# Fitting a minibinder to a helical face of a Vibrionaceae transcriptional regulator

An isoleucine with histidines and a glutamate for neighbors is the landmark of this site, a helical surface on a transcriptional regulator from Vibrionaceae. Nothing here was measured: the structures were computed, and each change in binding reflects how a prediction rated that variant's interface.

Target sequence: MTLDTWLVSISNWYEAKQYDQIETLETLLYSAPNSVWGPALTDDQSKAIACWLDGCLRVFEHTKYHNTKKAYQTLQYASAKLEVAAFNSAADIDIKDWCLKRLQHLTVLSLEFCNQQQDQSTWNKKAHSLIEMHVKLMASLSWNESLNSSNTPNLMSPH

Starting binder: MKLKDLHADIENAVEFFKGLDDRLVALQYPFVEALYGLGFITKEEYELFQKNFKKYIKKKEEEK

Computed backbone of the complex, before any changes:
Amino acid sequence: MTLDTWLVSISNWYEAKQYDQIETLETLLYSAPNSVWGPALTDDQSKAIACWLDGCLRVFEHTKYHNTKKAYQTLQYASAKLEVAAFNSAADIDIKDWCLKRLQHLTVLSLEFCNQQQDQSTWNKKAHSLIEMHVKLMASLSWNESLNSSNTPNLMSPH
Amino acid sequence: MKLKDLHADIENAVEFFKGLDDRLVALQYPFVEALYGLGFITKEEYELFQKNFKKYIKKKEEEK
Repeated sequence: MTLDTWLVSISNWYEAKQYDQIETLETLLYSAPNSVWGPALTDDQSKAIACWLDGCLRVFEHTKYHNTKKAYQTLQYASAKLEVAAFNSAADIDIKDWCLKRLQHLTVLSLEFCNQQQDQSTWNKKAHSLIEMHVKLMASLSWNESLNSSNTPNLMSPH
Repeated sequence: MKLKDLHADIENAVEFFKGLDDRLVALQYPFVEALYGLGFITKEEYELFQKNFKKYIKKKEEEK
């Protein structure tokens, strides 16, 4: 699906105002074209990533009380996409900055969700894994800032 | 990584943040606040972070 076609489809979903049609939204989110996350910054890309993230949060809100596994998987999916975009050296810096801000917010939301679950033995382990991953991610960004200013090979791989 | 290792890292959070862009340092405050509010770190660890963060921000303002 092209970015333009995807934008029309997601816009039609929002304009229909049938927000209980969550399965249609899920299909759109998982079929979103790769250009949603850059590397090029365009007006359409900026609208697309915002719509995509809002859609993920709507799926989470819809499922968080009756399907906690799907709710958590949706947050993990969104976080994984934002992380890949934030670490893509070819991506525009404004995309990477936007993704880092949203990734931090999703991490906190995920921790709050884990802490609200009845089965704390299972969900506390997930929370600790999230904390460890976030700390490692932020530490790796500290390293990469000095390297990225002078290194171009990361732009060429992988295809 | 175990939570014990995270507690040690929080004592040295300023060292982790020295190489980061100011916007990334500012983003970490809500994360550490959530760790405290959810019970993953102690009040003493949170207060140490707050002290080190304030010291870091003051130093950056003096370097303007």

The binder had 64 residues, so any higher residue number belongs to the target. At the start, binder L6, F31, L35 and F40 gathered around that isoleucine, I131. The binder's second helix also ran along the target from D97 to N115.

## The flanking loops and the second helix

Trial 1 combined M to N at position 1 with F to L at position 40, and the pair was predicted to be deleterious. Both positions lay in loops, M1 against target E132 and F40 against A127, H128 and I131. The variant could not be placed reliably on the target, so its contacts were unknown. Leucine may have filled the ring's space poorly, but neither substitution was tested alone. The starting design stayed.

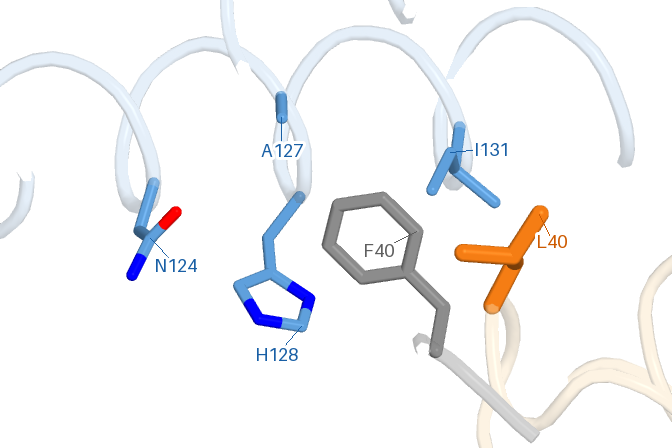
F to L at position 40, with the old side chain gray, the new one orange and target N124, A127, H128 and I131 blue. Throughout, dashed lines are the polar contacts of just the one model drawn; some don't hold up in repeat predictions, and the text doesn't count them.

Trial 2, P to E at position 30, was predicted to be strongly beneficial and became the best design so far. The proline had grazed target Q104 and V108, and the glutamate grazed only Q104, so direct contact explained little. Proline lacks the backbone NH that a helix uses for hydrogen bonding, and replacing it probably let the second helix settle better. In keeping with that, binder M1 gained contact with V135, L24 with L141, and L27 with M138.

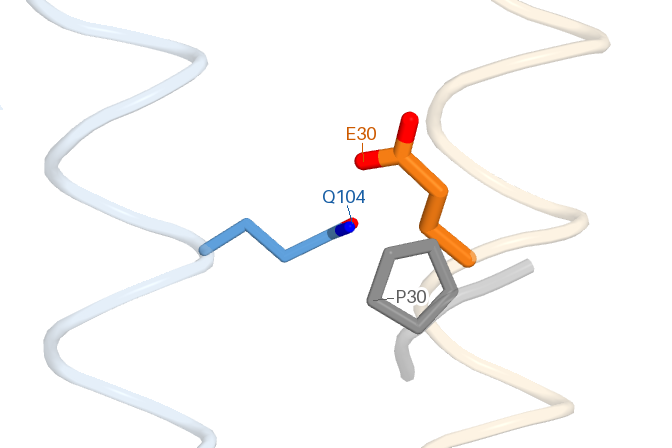
P to E at position 30, beside target Q104.

## Along the target helix from E132 to E145

In trial 3, L to I at position 24 was predicted to be neutral. The isoleucine, in the second helix, kept the contact with target L141 and added W143, while M1 lost V135 and L20 lost S142. Gains and losses may have cancelled, and leucine stayed.

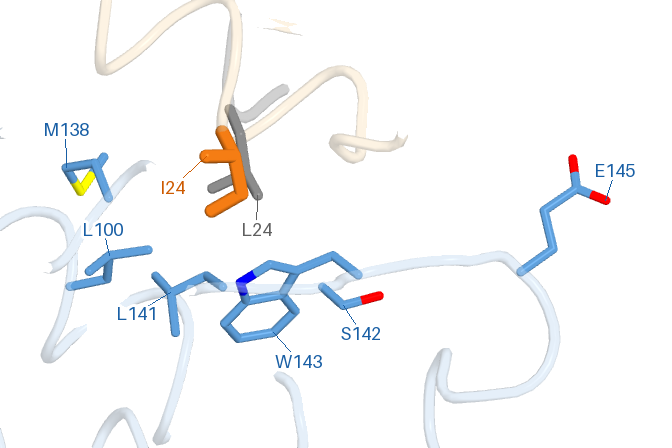
L to I at position 24, among target L100, M138, L141, S142, W143 and E145.

Trial 4 changed F to Y at position 16, with a neutral prediction. In the best design so far, this first-helix ring only brushed target V135, whereas tyrosine rested on A139. Either aromatic ring seemed acceptable, and phenylalanine was retained.

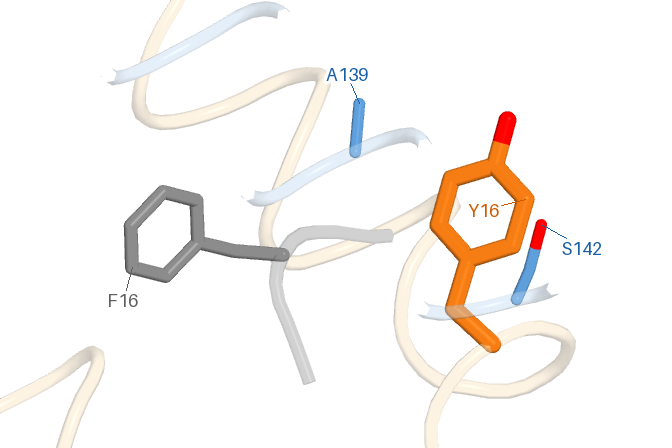
F to Y at position 16 near target A139 and S142, with the old binder laid onto the new pose.

Trial 5 paired D to A at position 5 with D to P at position 21. It was predicted to be beneficial, and both were carried forward. D5, in the first helix, had made no lasting contact. Alanine nestled against target V135 and K136, and the backbone of binder residues 4 to 6 hydrogen bonded to E132. L3 also reached E132, although M1 lost V135 and L27 lost M138.

In the loop between the first two helices, D21 had sat near the like charge of target E145, and proline lay against that residue instead. Each substitution plausibly relieved repulsion from a target glutamate, but their shares could not be separated.

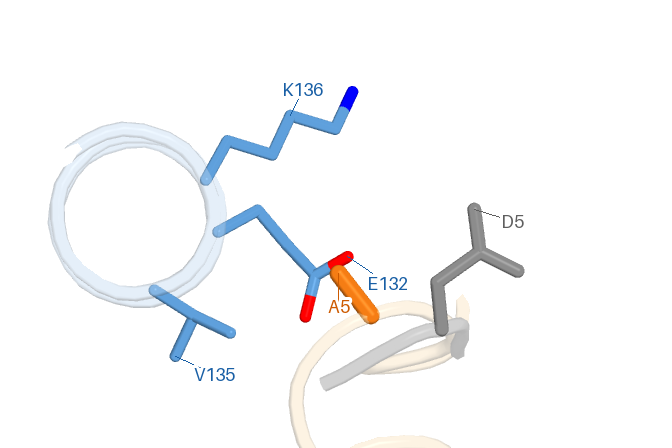
D to A at position 5 near target E132, V135 and K136, with the old binder laid onto the new pose.

## Around target Q104 and V135

For trial 6, L to H at position 27 plus F to Y at position 40, the prediction was deleterious, and neither was kept. L27, in the second helix, had lain against target L100, K101 and Q104. Histidine held only K101 and the backbone hydrogen bond to Q104. Tyrosine kept most of the contacts of F40, losing N115 and hydrogen bonding to the backbone of L111. Both put polar groups into largely nonpolar surroundings, and either could have cost more than the new bond repaid.

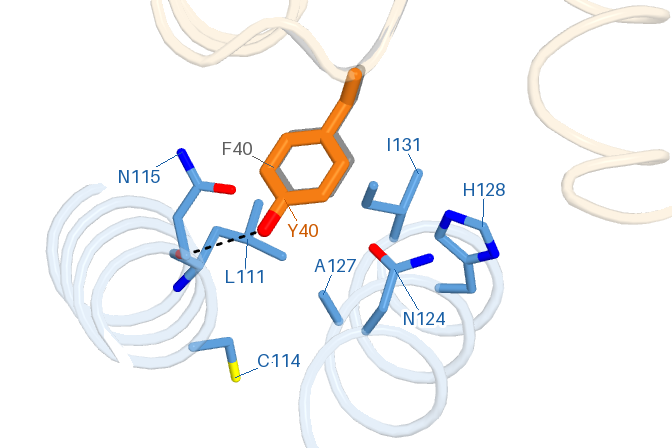
F to Y at position 40, among target L111, N115, A127, H128 and I131.

Trial 7 introduced A to E at position 5 and L to Y at position 27, which together were predicted to be strongly deleterious. E5 lost all of alanine's contacts, K4 lost its backbone bond to target E132, and L3 left I131 and E132. Tyrosine gained a hydrogen bond to D97, and F16, L24 and F31 picked up contacts elsewhere. Renewed repulsion from E132 was a likely cause, though the bulk of tyrosine may have contributed. Both were dropped.

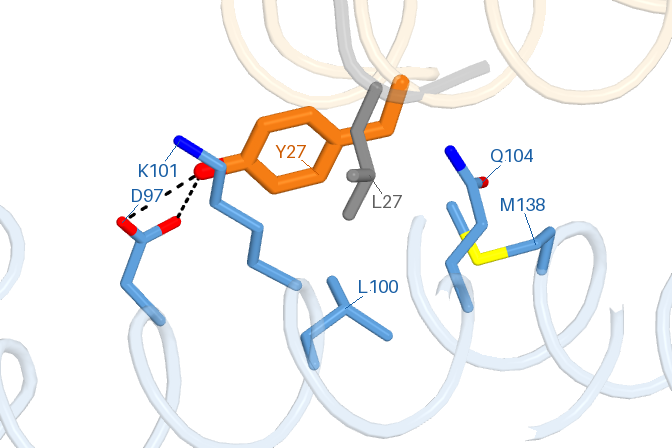
L to Y at position 27, with target D97, L100, K101, Q104 and M138.

In trial 8, D to M at position 9 and Q to L at position 28 were predicted to be beneficial, giving a new best design so far. D9, in the first helix, had only skimmed target V135, while methionine packed against it. Position 28, in the second helix, went from resting on M138 to lightly touching Q104 and M138. A flexible nonpolar chain should suit valine better than a carboxylate does, although the leucine may also have helped.

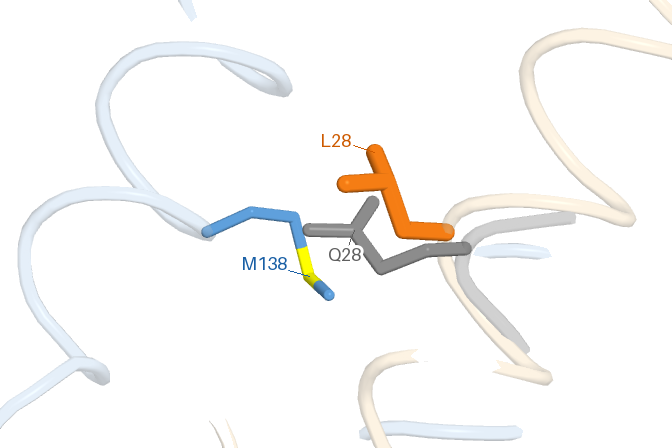
Q to L at position 28, beside target M138.

Trial 9, M to W at position 9, was predicted to be deleterious. Tryptophan still met target V135, but A5 lost that contact, F16 lost M138, and R23 lost a salt bridge to E145. The large, rigid ring probably nudged the first helix out of place, and methionine stayed.

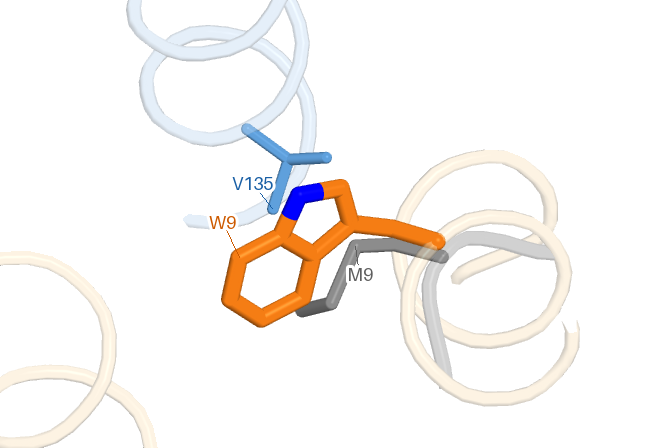
M to W at position 9, beside target V135.

Trial 10 made the substitutions L to G at position 27 and K to T at position 64, and came out neutral in the prediction. Glycine gave up the packing on target L100, K101 and Q104 but preserved the backbone bond to Q104. The terminal residue had no stable contact in either form. The leucine side chain apparently mattered less than its contacts suggested. Neither substitution was adopted.

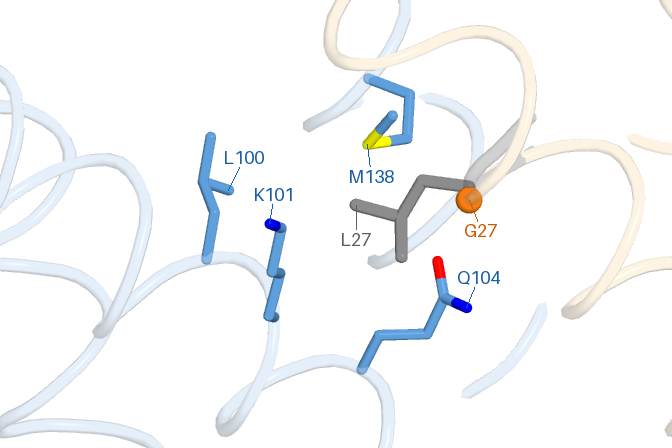
L to G at position 27, with target L100, K101, Q104 and M138.

## The face from target H128 to L141

Trial 11, K to H at position 4 with E to Y at position 63, was predicted to be neutral and was not kept. Position 4 bonded to target E132 through its backbone, which histidine supplied just as lysine had. Position 63, in the third helix, never settled against the target.

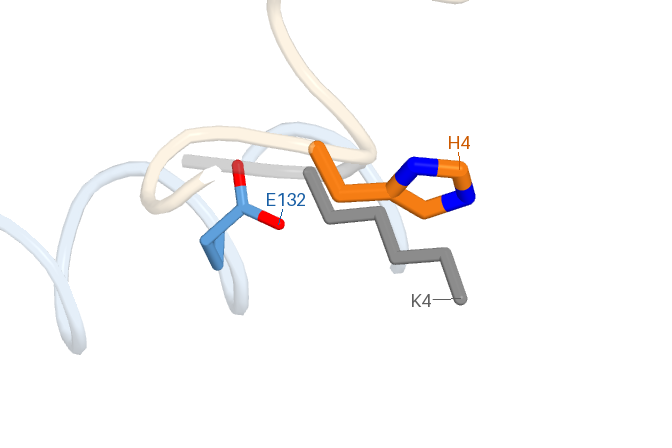
K to H at position 4, beside target E132.

In trial 12, L to Y at position 3 and K to T at position 18 drew a neutral prediction. In the N-terminal loop, tyrosine covered target H128, I131 and E132 as leucine had, while F40 lost H128. Position 18, in the first helix, went from no lasting contact to a glancing one with N144. Neither seemed to add useful packing, and both were left behind.

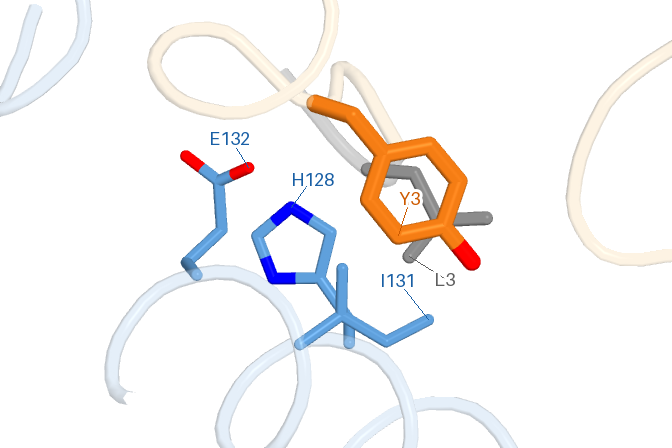
L to Y at position 3, with target H128, I131 and E132.

Trial 13 combined M to E at position 9 with P to D at position 21, and was predicted to be strongly deleterious. Glutamate barely reached target V135, where methionine had packed. Position 21 swapped a faint contact with E145 for one with M156, and the salt bridge from R23 to E145 disappeared. Lost nonpolar packing and added negative charge near an acidic surface were both plausible causes. M9 and P21 stayed.

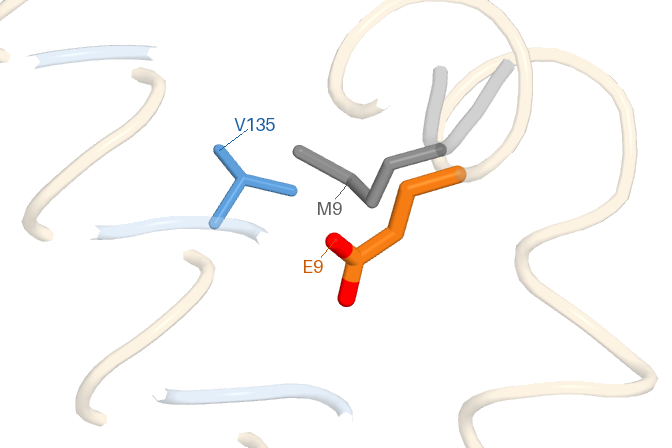
M to E at position 9, beside target V135.

For trial 14, L to V at position 24 with L to Y at position 35, the predicted effect was strongly deleterious. Both second-helix residues gained neighbors: valine added target M138 to L141, and tyrosine added L111 and V135 to I131. However, the binder shifted. L20 gained A139, but L6 lost V135, F16 lost M138 and R23 lost its bridge to E145. Tyrosine may have crowded I131, or valine may have weakened the helix. Both leucines were retained.

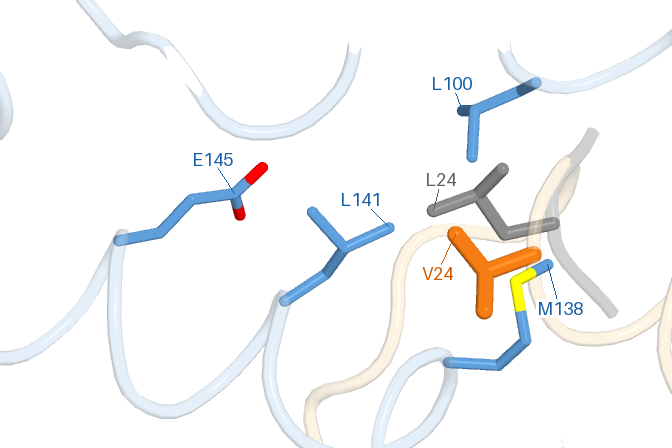
L to V at position 24, with target L100, M138, L141 and E145.

Trial 15 tested L to Y at position 3 alone, and it was predicted to be neutral. Tyrosine again matched leucine's contacts with target H128, I131 and E132. Gains at binder L20 and F31 came with losses at F16, R23 and F40, suggesting room for a ring but no advantage. Leucine stayed.

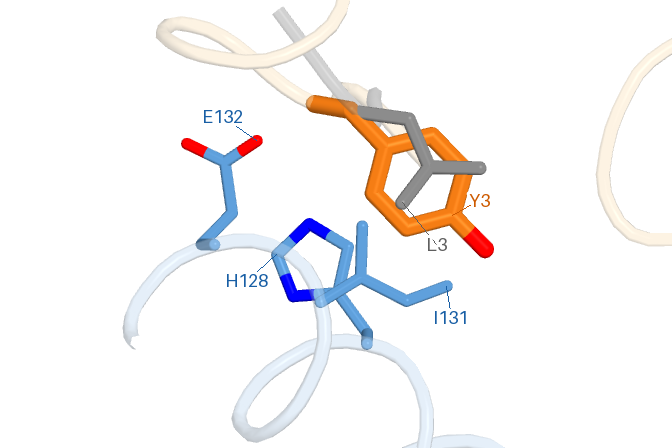
L to Y at position 3, beside target H128, I131 and E132.

Trial 16, A to N at position 5, was predicted to be neutral, so alanine remained. Asparagine kept the backbone bond to target E132 and the contact with K136, and added a side-chain hydrogen bond to E132. Both it and M9 lost V135. Since asparagine is close to aspartate in size, its tolerance suggested that charge mattered more than bulk here.

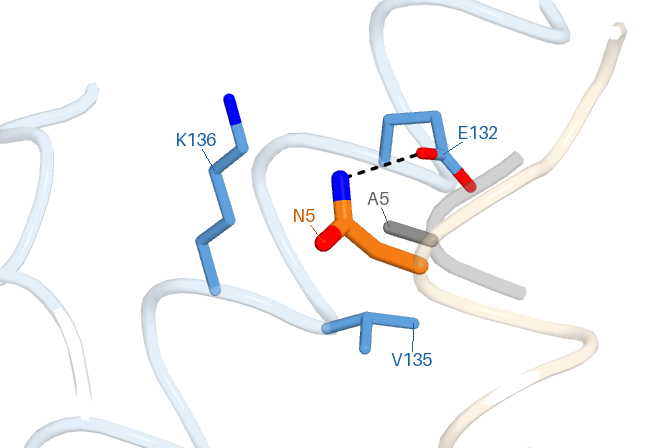
A to N at position 5, with target E132, V135 and K136.

## The whole interface

The best design overall came from trial 8. It carried D to A at position 5, D to M at position 9, D to P at position 21, Q to L at position 28 and P to E at position 30. Together these were predicted to be strongly beneficial relative to the start, with a confidently modelled interface.

Final binder: MKLKALHAMIENAVEFFKGLPDRLVALLYEFVEALYGLGFITKEEYELFQKNFKKYIKKKEEEK

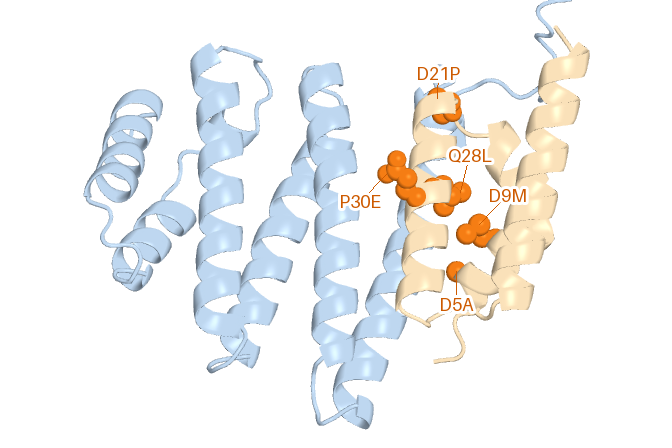
The final complex, with the target pale blue, the binder pale orange and side chains that differ from the start as orange spheres.

The predictions favored a nonpolar binder face: L3, L6, L35 and F40 around target I131, with F31, A34 and L38 over V108 and L111, and F16, L20 and L24 along M138 to S142. Polar anchors completed it, including backbone bonds from positions 4 to 6 to E132 and salt bridges from R23 to D97 and E145. Several of these residues were never varied, so their roles rested on modelled contacts alone.

The favored designs had a small uncharged residue at position 5, a flexible nonpolar one at 9, and no proline at 30. Tryptophan at 9 was disfavored on its own. On the less certain evidence of paired substitutions, the predictions also argued against acidic residues at 5, 9 and 21, polar rings at 27 and 35, and replacing the phenylalanine at 40.